# A Helical Minibinder on a Bacterial STAS Domain

The target is a bacterial STAS domain-containing protein, and the surface covered by the binder spans helices, a strand and the adjoining loops. It presents aliphatic and aromatic side chains alongside acidic and basic ones. The binder is a 67-residue miniprotein that lays two helices across this patch.

Target sequence: MFEVEALVAKNRLVVRLWGDLTADEARRVGDAAVAAIDRLRPRFDLLSDLKGVTSLCSESTVQMRRIMEAAKARGFRRVVRVVGRSAEAALVFERTSREMGYDAYLAFSLEEAERLLDVGAP

Starting binder sequence: HPLTEPERKQALLRRIKRRAVPLMDNPVTLGSARAVYMAAYAALAAGDDIDAVGRRFDRAIDEVERL

This is the structural model for those sequences.
Amino acid sequence: MFEVEALVAKNRLVVRLWGDLTADEARRVGDAAVAAIDRLRPRFDLLSDLKGVTSLCSESTVQMRRIMEAAKARGFRRVVRVVGRSAEAALVFERTSREMGYDAYLAFSLEEAERLLDVGAP
Amino acid sequence: HPLTEPERKQALLRRIKRRAVPLMDNPVTLGSARAVYMAAYAALAAGDDIDAVGRRFDRAIDEVERL
Repeated sequence: MFEVEALVAKNRLVVRLWGDLTADEARRVGDAAVAAIDRLRPRFDLLSDLKGVTSLCSESTVQMRRIMEAAKARGFRRVVRVVGRSAEAALVFERTSREMGYDAYLAFSLEEAERLLDVGAP
Repeated sequence: HPLTEPERKQALLRRIKRRAVPLMDNPVTLGSARAVYMAAYAALAAGDDIDAVGRRFDRAIDEVERL
């Protein structure tokens, strides 16, 4: 299951994933997120809410790379990942971000993530 | 001035990430580093004491680095 939203007023991309993410859902997330980035300004933030994820597939990593290539081309400021009790899911994204050469903040709640993004917001 | 609890939590999360994740690039340390990361992560997600988690993590990851 997923939701993707461009919060234009905050210049923020919000991606929420939960449950078992299928390959088809991962591709739909990629399509929606790339489209949402076009609606945002350079120096946008990415909030990735993974708290509810129970399983991921290899296509999730493929689509994360696709989204982050688009985000790099547009120019992003900060990435925050909201994580839950699944260290496995958090590690998949952490290792991918290391491979792509960017760093992300970790938060254990949406409120904590929003506070991290609100520091220094335009 | 002393760090607040949220600041200590973010500093610990950064230390865990910076020490454990690179050791997962080495097949010799991968399994142990992953296990240490997962234990510290689970403890923080459960709301365990930040300082206690940090001490346990530091001891465990020091041992992994010696492999």

All structures and binding outcomes described here are computed predictions, not measurements. Each design is made from the best design so far and compared with it.

## Arg34Gly

The predicted effect of Arg34Gly is unfavorable for binding. In the starting design, Arg34 on the binder's second helix forms a salt bridge with target Glu88. With glycine there, the binder cannot be placed reliably on the target. Glycine both removes the charge and tends to loosen a helix, and either could contribute. The starting design is retained.

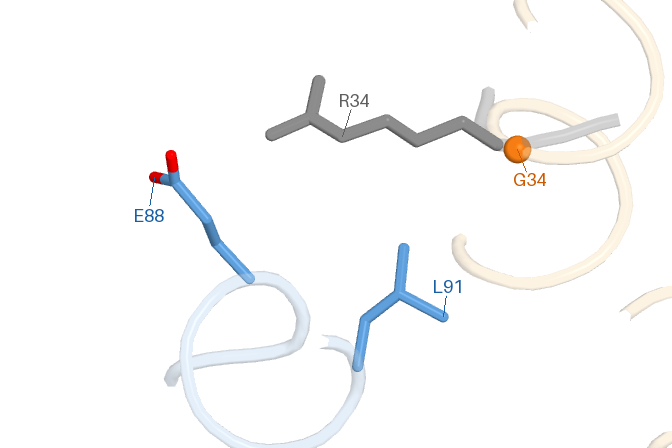
Arg34Gly beside target Glu88 and Leu91, with the old side chain in gray, the new residue in orange and the target's residues in blue. The close-ups each come from a single predicted structure, whose polar contacts are dashed; only those that persist from model to model count as bonds in the text.

## Tyr41Leu

Predicted affinity increases following Tyr41Leu. The tyrosine, on the second helix, lies against target Val83, Arg85, Ala87, Ala90 and Phe108 and hydrogen-bonds to the backbone of Gly84. Leucine keeps only the contact with Ala87, so the contacts alone do not explain the gain. A smaller side chain that favors helices may let the binder settle more easily beside this target loop. The mutation is carried forward.

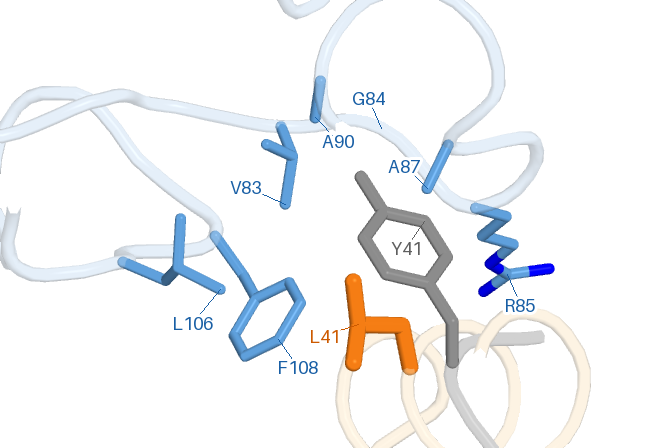
Tyr41Leu among target Val83, Gly84, Arg85, Ala87, Ala90 and Phe108.

## Leu30Phe

Modelled binding after Leu30Phe moves neither up nor down to any clear degree. Leucine at this second-helix position only grazes target Arg95, and phenylalanine does the same. The ring apparently finds little extra surface to cover, and Leu30 stays.

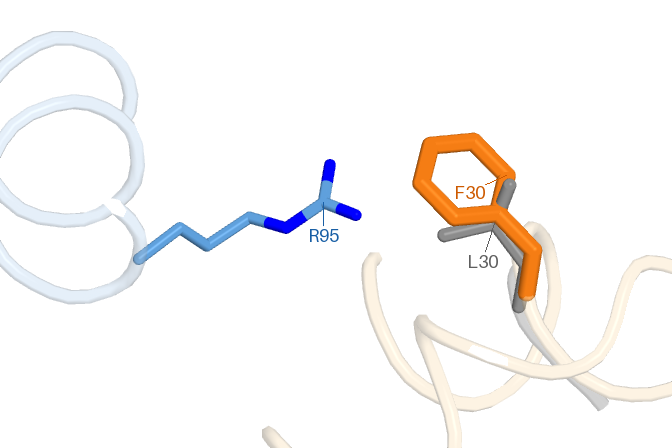
Leu30Phe near target Arg95.

## Val21Arg

Val21Arg is predicted to be unfavorable for binding. The valine, on the first helix, brushes target Glu94, Arg95 and Arg98. Arginine reaches far enough to lie against Arg98, but this brings two positive charges together. Repulsion probably outweighs the added packing, including a new contact between binder Gln10 and target Tyr105. Val21 is retained.

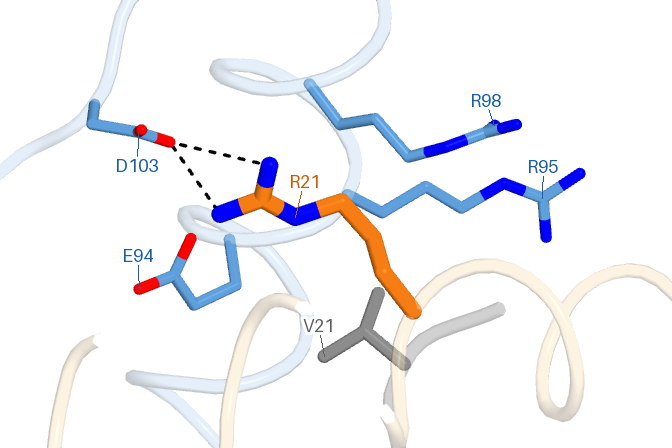
Val21Arg facing target Glu94, Arg95, Arg98 and Asp103.

## Gln10Ile and Ala46Trp

Computed affinity decreases sharply following Gln10Ile with Ala46Trp. Gln10, on the first helix, hydrogen-bonds to the backbone of target Leu106 and rests against Leu116, whereas Ala46 on the second helix has no lasting contact with the target. The variant yields no dependable bound structure. Isoleucine cannot supply the side-chain hydrogen bond, but the bulky tryptophan could also be responsible. Neither is kept.

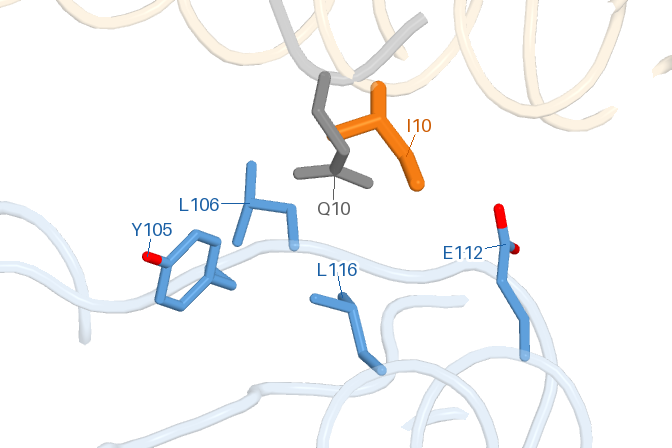
Gln10Ile beside target Tyr105, Leu106, Glu112 and Leu116.

## Leu13Asp

Predicted binding moves steeply downward after Leu13Asp. From the first helix, Leu13 covers the hydrophobic side chains of target Leu106 and Phe108. Aspartate holds no consistent contact, and the binder shifts. Its Lys9 loses target Phe108 and Glu112, and its Lys17 loses a salt bridge to target Asp103. The cost of burying a carboxylate against nonpolar surface is the likely cause. Leu13 stays.

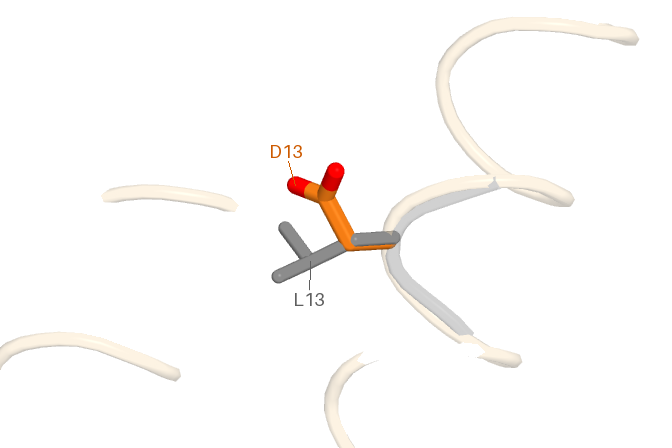
Leu13Asp, with the earlier binder superimposed on the new pose.

## Gln10Met

The computed effect of Gln10Met is strongly unfavorable. The binder, previously touching target Leu106 and Leu116 through Gln10, no longer has a well-defined placement. Methionine is similar to glutamine in length but lacks its amide. This suggests that the hydrogen bond to the backbone of the target strand matters more than filling the space. The mutation is discarded.

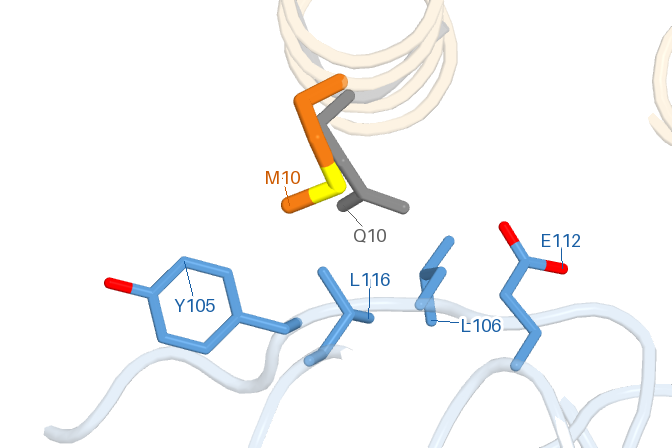
Gln10Met near target Tyr105, Leu106, Glu112 and Leu116.

## Gln10Phe and Lys17Gly

Expected affinity decreases greatly following Gln10Phe with Lys17Gly. Lys17, on the first helix, lies along target Glu94 and Leu106, forms salt bridges with Glu94 and Asp103, and hydrogen-bonds to the backbone of Ala104. Glycine has no side chain for these tasks, and phenylalanine lacks the amide of Gln10. No reliable complex emerges, and the loss cannot be apportioned between the mutations. Both are dropped.

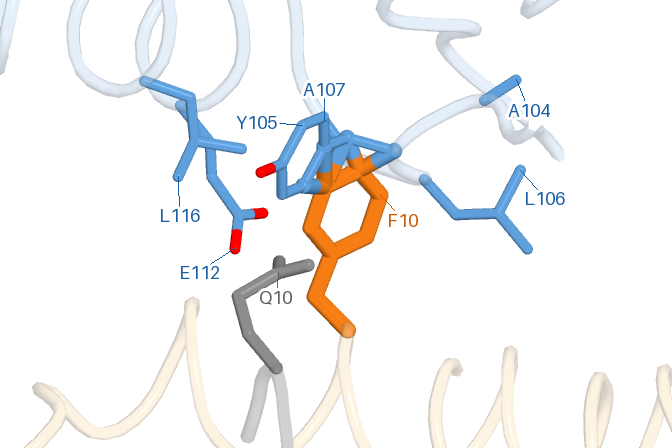
Gln10Phe beside target Ala104 through Ala107, Glu112 and Leu116.

## Met24Trp

Modelled binding moves upward after Met24Trp. The methionine, on the first helix, touches target Leu91 and Arg95. Tryptophan spreads across Ala90, Leu91 and Glu94, while its backbone hydrogen-bonds to Arg95. The broad indole appears to cover this face of the target helix better than a narrow, flexible chain.

Other contacts adjust as well. Binder Gln10, Val21 and Arg34 gain contacts with target Tyr105, Glu94 and Ala87, respectively. Target Glu88 loses its salt bridge to binder Arg34 and its contact with Met38, and binder Tyr37 leaves target Leu91. Trp24 joins Leu41 in the best design so far.

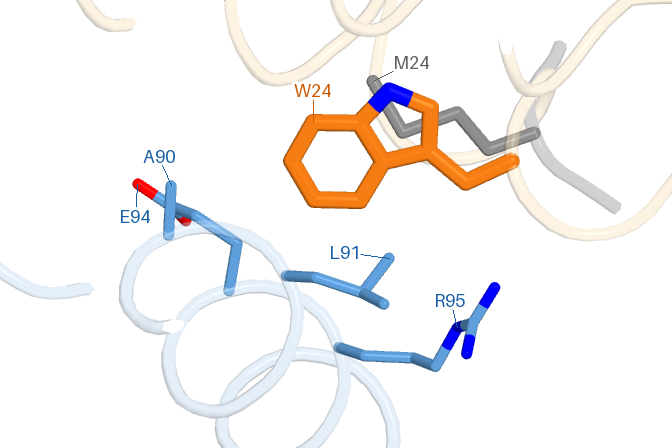
Met24Trp against target Ala90, Leu91, Glu94 and Arg95.

## Lys17Ile and Pro22Glu

Together, Lys17Ile and Pro22Glu are predicted to be highly unfavorable. Isoleucine preserves the packing against target Glu94 and Leu106 but forfeits the Asp103 salt bridge and the hydrogen bond to Ala104. Binder position 22, also on the first helix, only skims target Arg98 with either residue.

Several neighboring contacts change. Binder Asp25, for example, gains a salt bridge to target Arg95, while binder Gln10 and Trp24 lose target Leu116 and Ala90, respectively. Removal of the lysine's charged tip is a plausible cause of the decline, although this design does not isolate it. Neither mutation is kept.

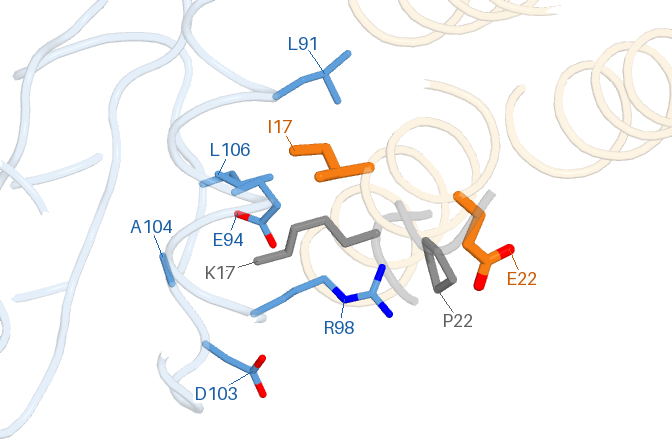
Lys17Ile and Pro22Glu with target Glu94, Arg98, Asp103, Ala104 and Leu106.

## Trp24Tyr

Predicted affinity decreases sharply following Trp24Tyr. Tyrosine touches target Leu91 and Arg95, much as methionine does, and gives up Ala90, Glu94 and the backbone hydrogen bond. Binder Tyr37 also loses a hydrogen bond to target Glu94. Salt bridges from binder Lys17 and Arg34 to target Glu94 and Glu88 return but do not compensate. An aromatic ring alone seems insufficient here without the size and shape of the indole, and Trp24 stays.

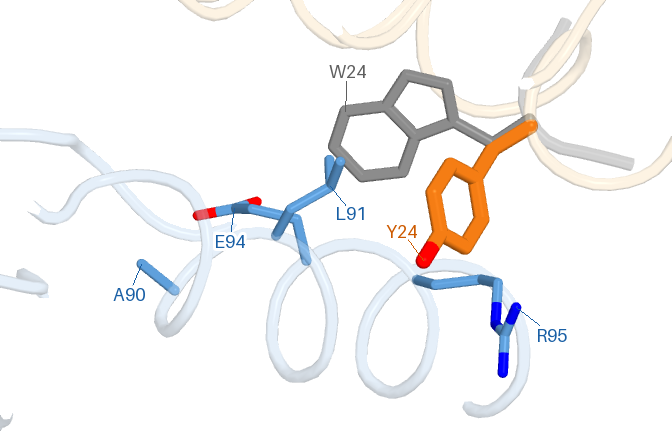
Trp24Tyr against target Ala90, Leu91, Glu94 and Arg95.

## Lys9Asn

Computed binding moves far downward after Lys9Asn. Lys9, early in the first helix, forms a salt bridge with target Glu112. The shorter, neutral asparagine makes only glancing contact with Glu112 and Phe108. A new contact between binder Pro22 and target Arg98 does not offset the change, which suggests that the ion pair helps secure this end of the helix. Lys9 is retained.

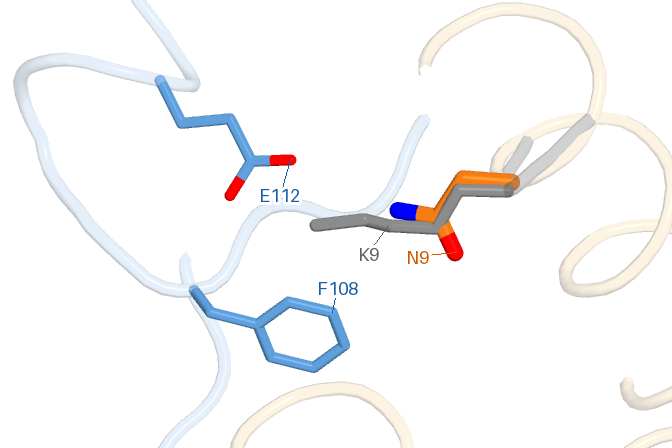
Lys9Asn beside target Phe108 and Glu112.

## Arg34Lys and Leu41Tyr

The modelled effect of Arg34Lys with Leu41Tyr is strongly unfavorable. In the best design so far, Arg34 rests on target Ala87 and Leu41 now lies against target Phe108. The variant cannot be positioned with any certainty. The result agrees with the earlier preference for leucine over tyrosine at position 41, although the lysine may contribute too. Both mutations are set aside.

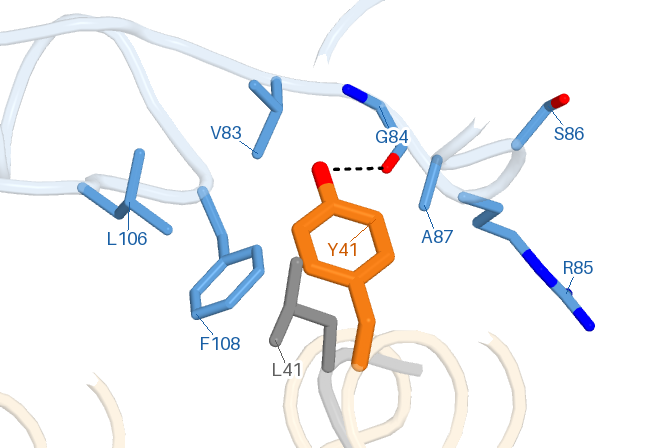
Leu41Tyr beside target Val83 through Ala87, Leu106 and Phe108.

## Lys9Arg and Lys17Phe

Expected affinity decreases steeply following Lys9Arg with Lys17Phe. The bound arrangement is too uncertain for new contacts to be read. Arginine keeps the positive charge that pairs with target Glu112, though in a different geometry, whereas phenylalanine cannot replace the polar bonds to target Asp103 and Ala104. Chemistry points to position 17 as the likelier cause, but the effects are not separated. Both lysines stay.

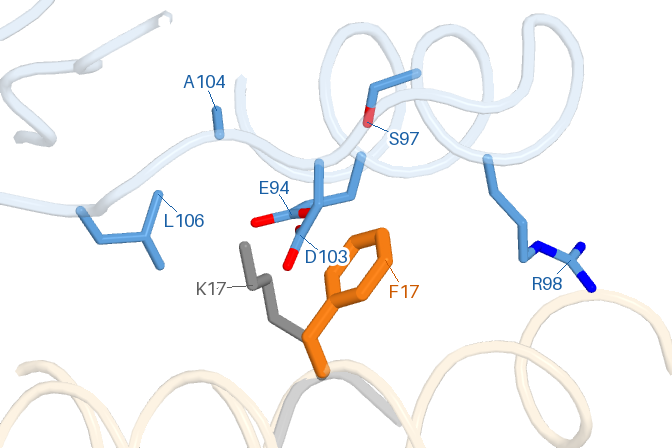
Lys17Phe, with the variant superimposed on the earlier design's pose, near target Glu94, Arg98, Asp103, Ala104 and Leu106.

## Leu13Lys and Asp25Asn

Predicted binding falls a long way after Leu13Lys with Asp25Asn. Before the change, binder Leu13 covers target Leu106 and Phe108, and Asp25, farther along the same helix, forms a salt bridge with target Arg98. Neither replacement maintains a contact, and the binder adopts a different pose. Taken with Leu13Asp, this suggests that position 13 tolerates charge of either sign poorly, though the lost salt bridge may add to the cost. Neither mutation is kept.

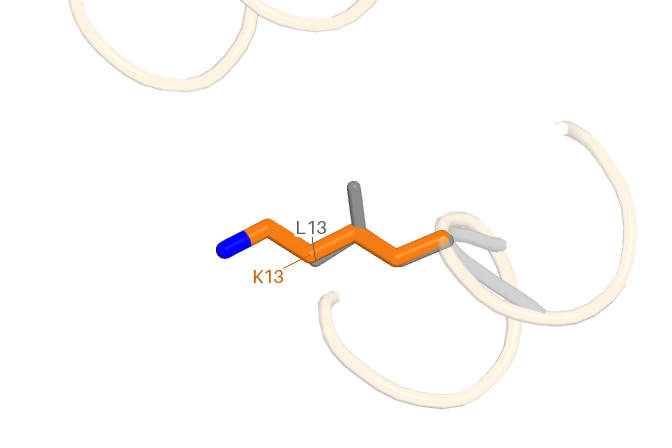
Leu13Lys, with the earlier binder superimposed on the new pose.

## Arg34Leu and Asp48Asn

The predicted effect of Arg34Leu with Asp48Asn is favorable for binding. Leucine rests on target Ala87 just as arginine does, and binder position 48, in a loop, has no persistent target contact before or after. The contacts therefore leave the gain unexplained. With the salt bridge to target Glu88 already absent, leucine may suit the small nonpolar alanine while supporting the helix as glycine cannot. Neither mutation can be credited alone, and both are carried forward.

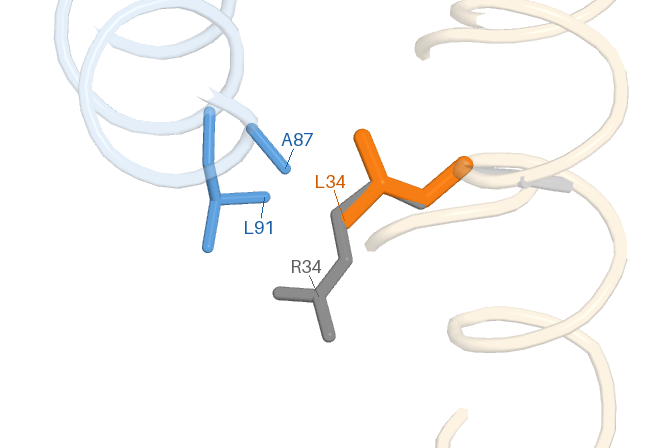
Arg34Leu beside target Ala87 and Leu91.

## The resulting binder

The best design overall combines Met24Trp, Arg34Leu, Tyr41Leu and Asp48Asn. It is predicted to bind far better than the starting design, and its interface is modelled with confidence.

Final binder sequence: HPLTEPERKQALLRRIKRRAVPLWDNPVTLGSALAVYMAALAALAAGNDIDAVGRRFDRAIDEVERL

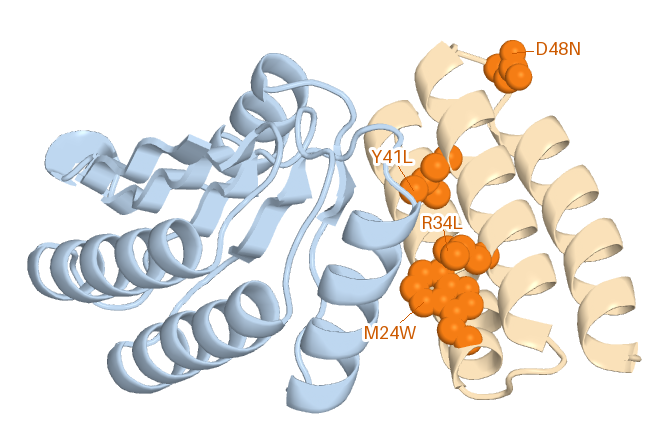
The final complex, with the target in pale blue, the binder in pale orange and the side chains that differ from the start as orange spheres.

## What this target asks of a binder

The predictions favor a first helix that combines hydrophobic anchors with specific polar bonds. Leu13 covers target Leu106 and Phe108, and Trp24 spans target Ala90, Leu91 and Glu94, outperforming both methionine and tyrosine. Single mutations also support lysine at position 9, opposite target Glu112, and glutamine at position 10, bonded to the backbone of target Leu106. Binder Lys17, which reaches target Asp103 and Ala104, and binder Asp25, which pairs with target Arg98, appear worth preserving, although that evidence comes only from double mutations.

On the second helix, the predictions favor moderate nonpolar side chains. Leu41 joins Leu44 and Ala45 over target Phe108, and Leu34, tested only alongside Asn48, lies against target Ala87. The predictions disfavor a charge at binder position 13, arginine at 21 beside target Arg98, glycine at 34, tyrosine at 41, and nonpolar replacements for the side chains at binder positions 10 and 17 that hydrogen-bond to the target's backbone.